The binder covers a patch of a Lactobacillales thiol peroxidase, an atypical 2-Cys peroxiredoxin. This surface comprises an alanine-rich helix with a few charged side chains, the loop that follows it, and a neighbouring turn between two strands.

Target sequence: MEINRKGTSYKLKGNQPKVGDKAPDFKARNLADSVVELNDFFGKVVLISVIPDIDTRVCDLQAKAFNKVASELDEVQLITISNNTKAQQAEWCAGKDISMEMLHDSELNFGQAYGLIMEELGNLARSVFVINRKGEITYQEIVSEMTSEPDYDKPIEAAKEAREPNESGALK

Starting minibinder, 77 residues: DEEEFSEEELNEIGHLYIFDKNGRFIDAIRDIPLRNAVRIIRKEAKGRVSVTKDKKEELIMFRFGNITYMFVPKKRR

Every structure and every change in binding described here is computed, not measured.

At the start, binder Y17, F19, L59, M70 and V72 lie along the target helix, while binder R30 and D54 form salt bridges with target E91 and K86, respectively. The binder loop from N22 to F25 reaches target N30 and S99, and binder R63 and T68 meet the turn at target A32.

## Variant 1: positions 23 and 24

The predicted interface for G23P+R24Q is likely worse than that of the incumbent, the best design so far. Proline presses against target N30, L31 and A32, which glycine only grazes, but binder N22 loses its backbone hydrogen bond to target N30. Glutamine also gives up arginine's bond to the target S99 backbone. Either loss could outweigh the added packing.

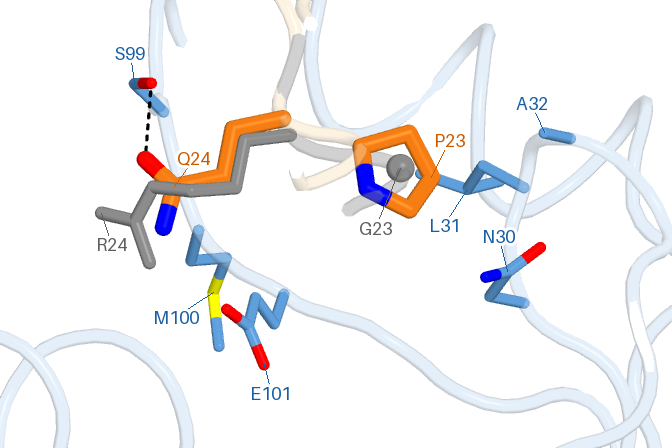
G23P+R24Q beside target N30–A32 and S99–E101, with old side chains gray, new ones orange and target residues blue. Throughout, dashed lines are the polar contacts of just the one model drawn; the discussion ignores those that don't recur across predictions.

## Variant 2: four charged residues

The D20E+R24A+R30L+E57Q variant is predicted to engage the target far less strongly than the incumbent. No reliable binding pose emerges. The replaced side chains supply the salt bridge to target E91 and hydrogen bonds to the backbone of target K86, A87 and S99, so several polar anchors probably go at once.

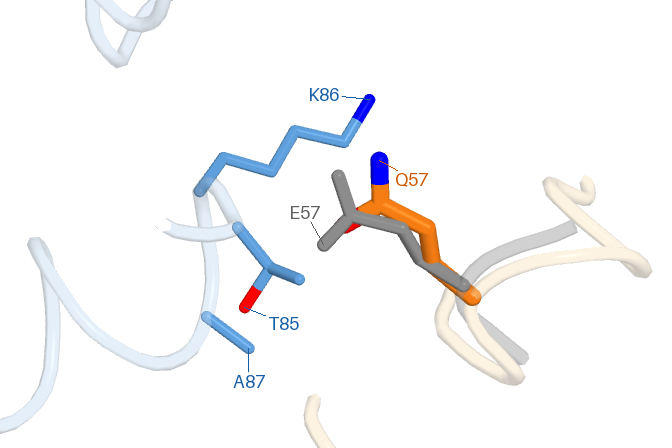
E57Q beside target T85, K86 and A87.

## Variant 3: sheet and loop

With F19Y+R24M+F25G+L59S in place, modelled engagement is far worse than the incumbent's, and the binder has no dependable placement. Glycine removes the ring covering target C93 and A94, and serine shortens the side chain against target K86 and A87. Lost nonpolar contact is a plausible cause, though no swap is isolated.

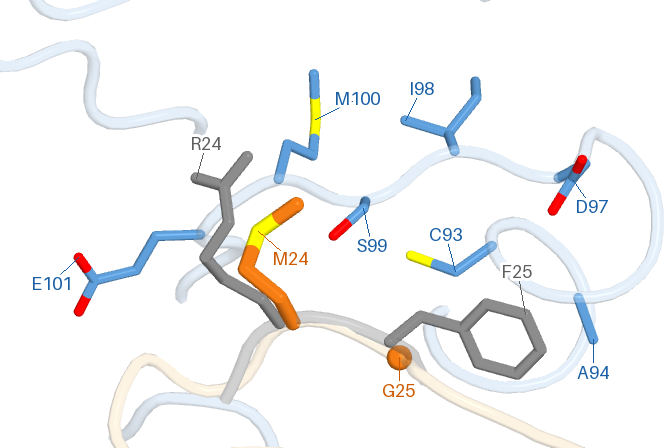
F25G+R24M laid onto the earlier design's pose, near target C93, A94 and D97–E101.

## Variant 4: position 22

The computed interface for N22R is likely better than the incumbent's. This loop residue keeps its backbone hydrogen bond to target N30, and the long, positive side chain adds a salt bridge to target E101. That new charge pair probably explains the gain, and N22R is carried forward.

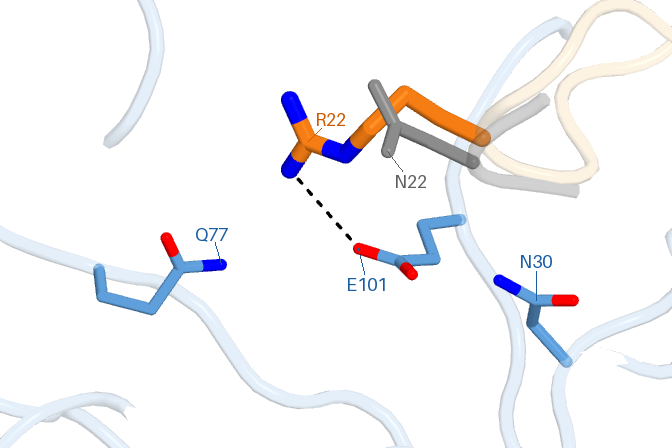
N22R beside target N30, Q77 and E101.

## Variant 5: position 59

The L59E variant is expected to bind less strongly than the incumbent. Glutamate on the fourth strand stays against target K86 and forms a salt bridge with it, but binder E57 loses its hydrogen bonds to the backbone of target K86 and A87. The new charge pair seems a poor trade for them.

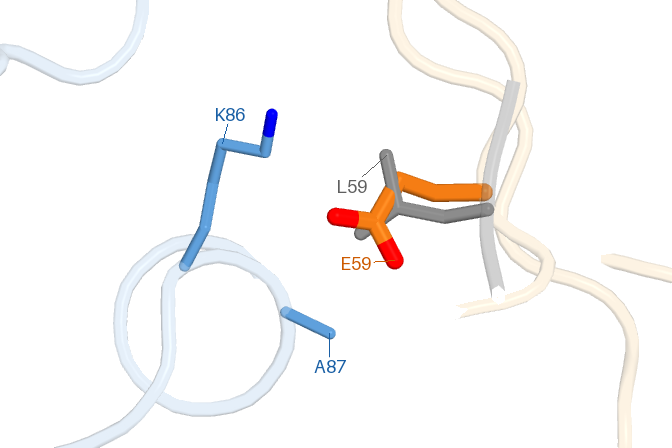
L59E beside target K86 and A87.

## Variant 6: position 25

With F25Y in place, predicted engagement is about equal to the incumbent's. Tyrosine preserves the contacts with target C93 and A94 and the backbone bond to target S99. It also reaches target I98, while binder R24 slips off target S99. The incumbent stays.

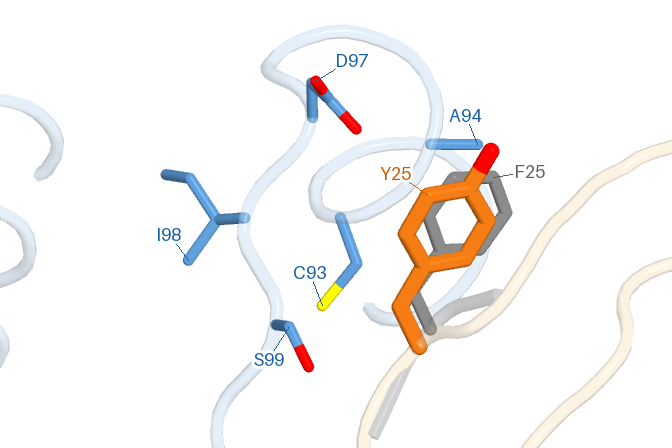
F25Y beside target C93, A94, I98 and S99.

## Variant 7: loop, helix and sheet

The modelled interface for F25Y+K43R+T52I+T68A is likely better than the incumbent's. Tyrosine again reaches target I98, binder R43 makes no lasting contact, and binder I52 just brushes target D33. Binder A68 keeps threonine's contact with target A32, and binder M61 now settles against target A32 and D33.

Since F25Y alone is neutral, the other swaps probably contribute, perhaps by fitting the sheet more closely to the target turn. All four are carried forward.

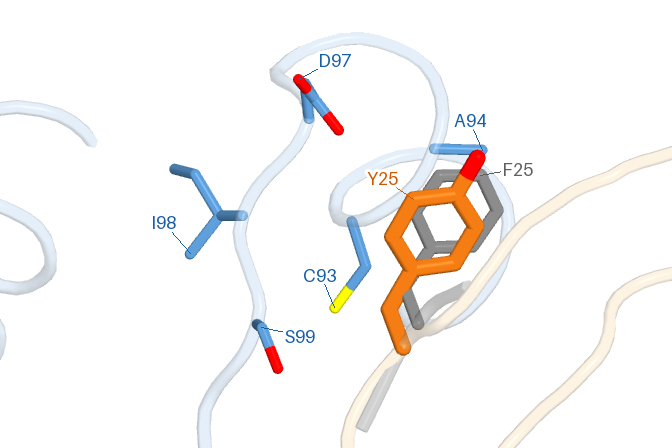
F25Y, one of the four swaps, beside target C93, A94 and D97–S99.

## Variant 8: across the sheet

The Y17E+R30G+D54M+L59F variant is predicted to bind far less strongly than the incumbent, and yields no trustworthy pose. It removes the side chains that form salt bridges with target E91 and K86. It also puts a negative charge where tyrosine hydrogen-bonds to target E91, so repulsion may compound the losses.

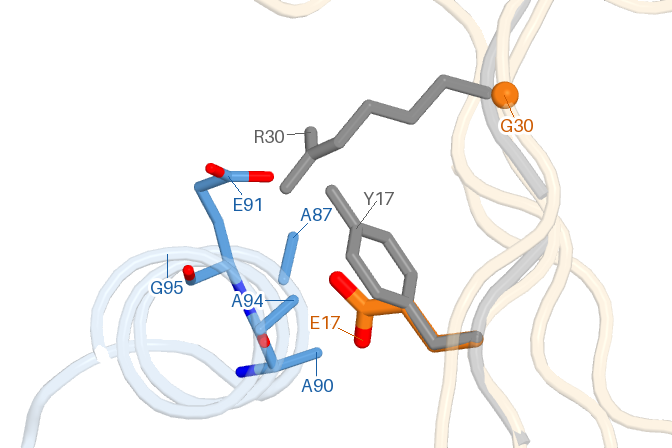
Y17E+R30G laid onto the earlier design's pose, near target A90, E91 and A94.

## Variant 9: positions 22 and 25

With R22E+Y25L in place, computed engagement is far worse than the incumbent's. Without a reliable pose, the causes can only be inferred: glutamate may repel target E101, arginine's former partner, and leucine may not match the ring's coverage of target C93, A94 and I98.

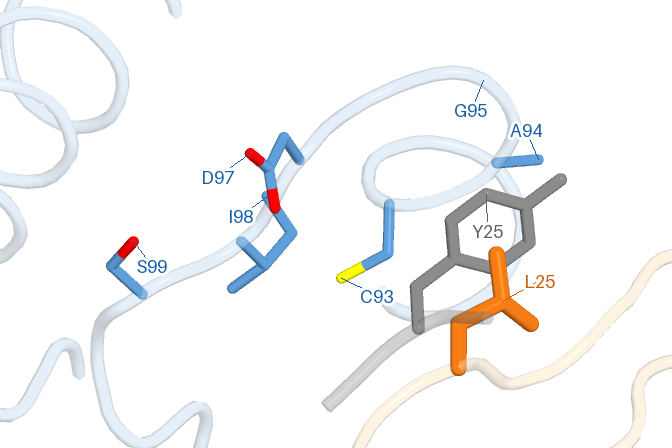
Y25L beside target C93, A94, I98 and S99.

## Variant 10: positions 24 and 25

The predicted interface for R24S+Y25H is likely far worse than the incumbent's. Serine exchanges arginine's packing against target M100 and E101 for a hydrogen bond to the target M100 backbone. Histidine holds on to target C93, A94 and S99 but no longer reaches target I98. Both side chains are smaller, so reduced coverage of the target loop may be responsible.

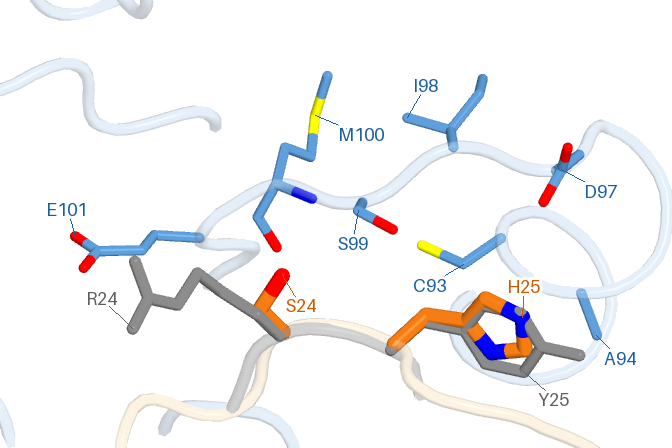
R24S+Y25H beside target C93, A94 and I98–E101.

## Variant 11: position 57

The E57T variant is expected to engage the target less strongly than the incumbent. From its loop, glutamate rests against target T85 and K86 and hydrogen-bonds to the backbone of target K86 and A87. Threonine makes no stable contact. A carboxylate suits the exposed amide groups at the start of a helix, and threonine is neutral and probably too short to substitute.

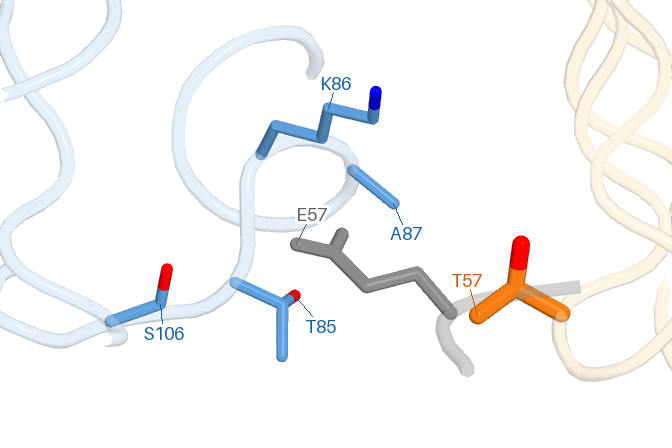
E57T beside target T85, K86 and A87.

## Variant 12: first strand and loop

With H15M+D20P+G23L+Y25W in place, predicted engagement is far worse than the incumbent's, and no convincing complex emerges. Binder H15 and D20 have little or no target contact, though proline could distort their strand. Leucine and tryptophan may crowd the loop's fit against the target. These effects cannot be separated.

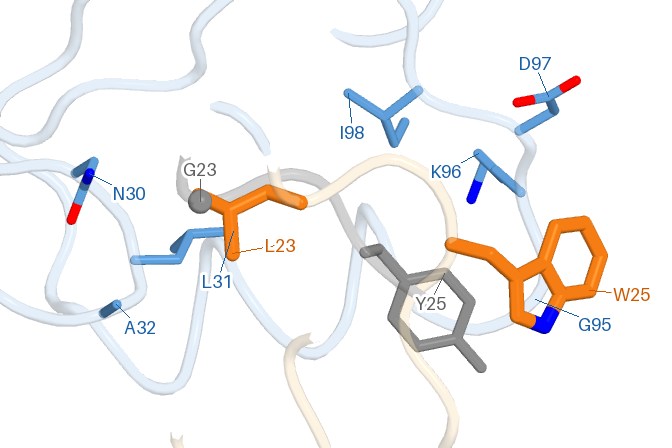
G23L+Y25W beside target N30–A32 and G95–I98.

## Variant 13: position 63

The computed interface for R63K is likely about equal to the incumbent's. Arginine on the fourth strand hydrogen-bonds to the backbone of target A32 and D33. Lysine keeps the first bond and replaces the second with one to target S34, apparently an even exchange. Arginine stays.

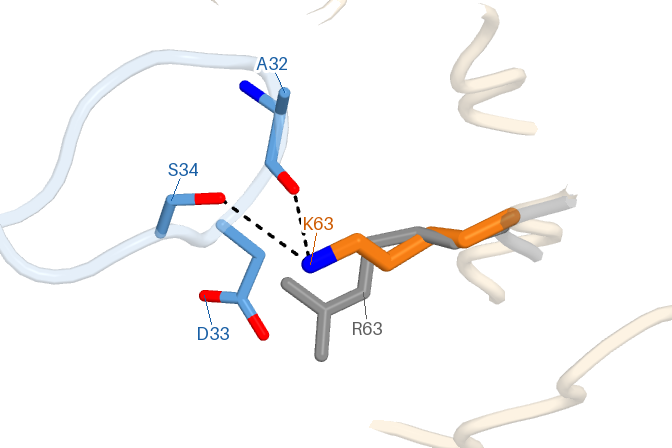
R63K beside target A32, D33 and S34.

## Variant 14: position 59 again

The L59N variant is modelled as binding less strongly than the incumbent. Leucine lies against target K86, whereas asparagine hardly reaches it. Together with L59E, this suggests that a nonpolar side chain fits best here, perhaps because much of lysine's side chain is hydrocarbon.

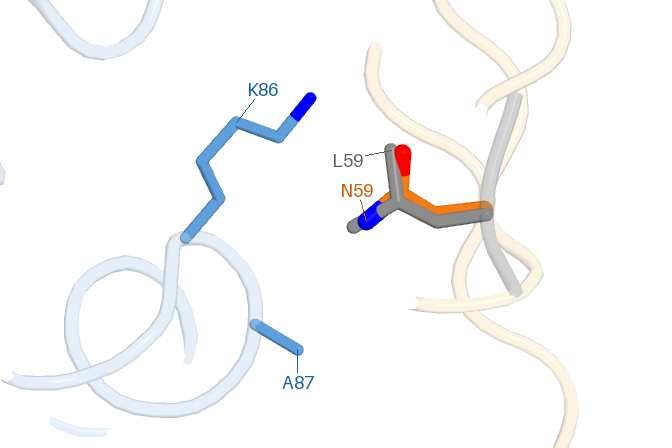
L59N beside target K86 and A87.

## Variant 15: position 23

With G23V in place, expected engagement is far worse than the incumbent's. Valine adds contact with target N30, L31 and A32, but binder M61 and R63 lose their hold on target D33. Binder D54 also comes close to that like-charged residue, as it does in the variant containing G23P. Bulk at position 23 appears to shift the binder against the turn.

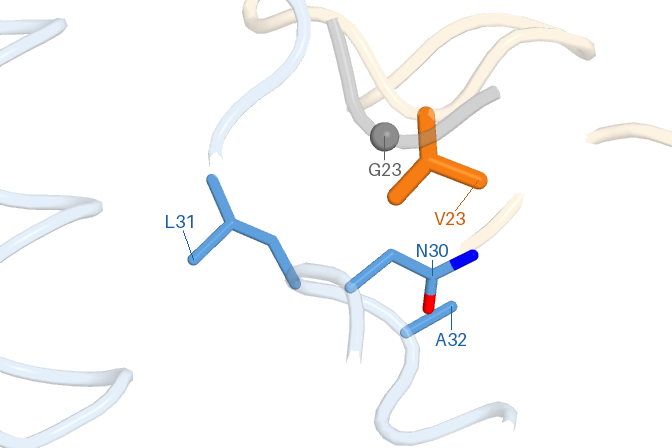
G23V beside target N30, L31 and A32.

## Variant 16: positions 39 and 77

The predicted interface for R39L+R77Q is likely better than the incumbent's. These binder positions, in the second helix and at the C-terminus, make no lasting target contact before or after. Binder R22 loses some packing against target E101 but keeps its salt bridge. The contacts do not explain the gain. Both swaps are carried forward.

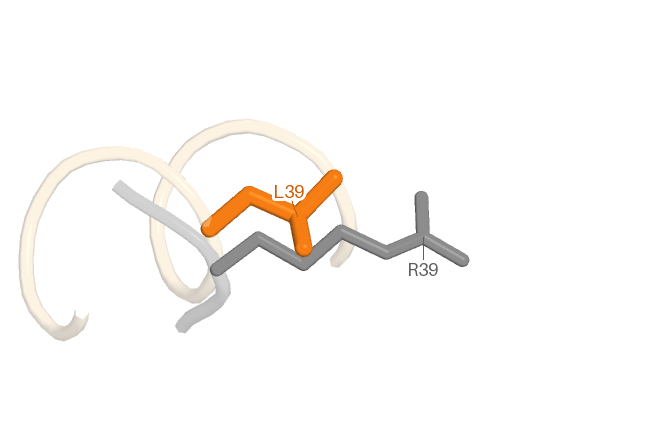
R39L, with no target residue close enough to be drawn.

## Variant 17: position 17

The Y17W variant is predicted to engage the target far less strongly than the incumbent. Tryptophan on the first strand still covers target A90, E91 and A94, but lacks tyrosine's hydrogen bond to target E91. Binder R24 also loses contact with target M100, and binder Y25 loses target I98 and its backbone bond to target S99. The larger ring may lever that loop away.

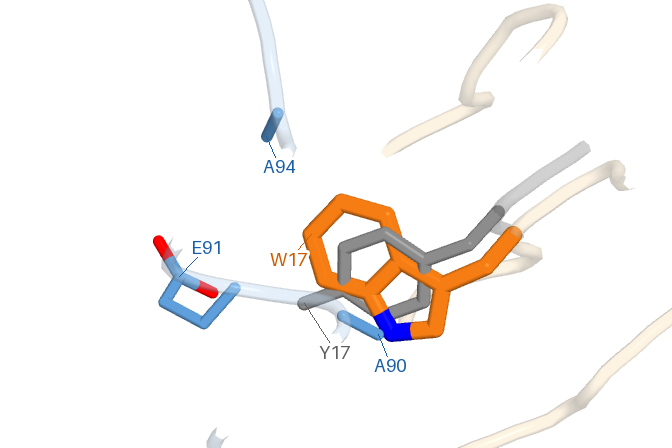
Y17W beside target A90, E91 and A94.

## What this target wants

The best design is variant 16, which carries N22R+F25Y+R39L+K43R+T52I+T68A+R77Q. Its interface is modelled with confidence and predicted to be far better than the starting one.

Final sequence: DEEEFSEEELNEIGHLYIFDKRGRYIDAIRDIPLRNAVLIIRREAKGRVSVIKDKKEELIMFRFGNIAYMFVPKKRQ

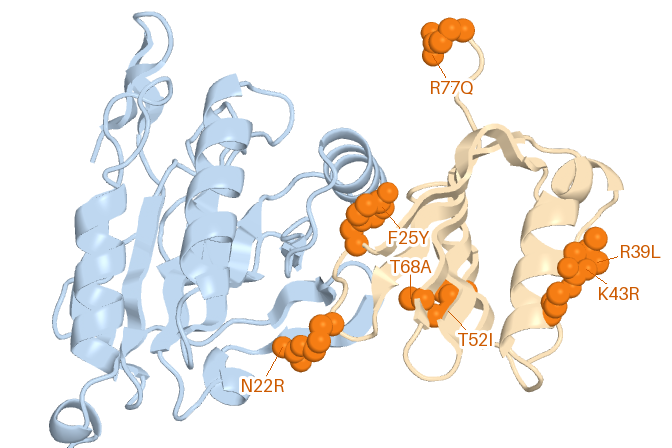
The final complex, with the target pale blue, the binder pale orange and side chains that differ from the start as orange spheres.

Along the target helix, the predictions favor nonpolar coverage with polar anchors. Single swaps support binder Y17 for its ring and its bond to target E91, binder L59 against target K86, and binder E57 at the start of the helix. Binder F19, M70 and V72 add packing and binder R30 and D54 add salt bridges, though none is tested alone.

In the binder loop, the predictions favor arginine at 22 facing target E101, glycine at 23, and phenylalanine or tyrosine at 25. Support for arginine at 24 comes only from combined swaps. At the target turn, arginine or lysine serves at binder position 63, with binder M61 and A68 alongside.

The predictions argue against bulk at binder position 23, tryptophan at 17, polar residues at 59 and a short side chain at 57. They also caution against gaining a contact at the cost of existing backbone hydrogen bonds.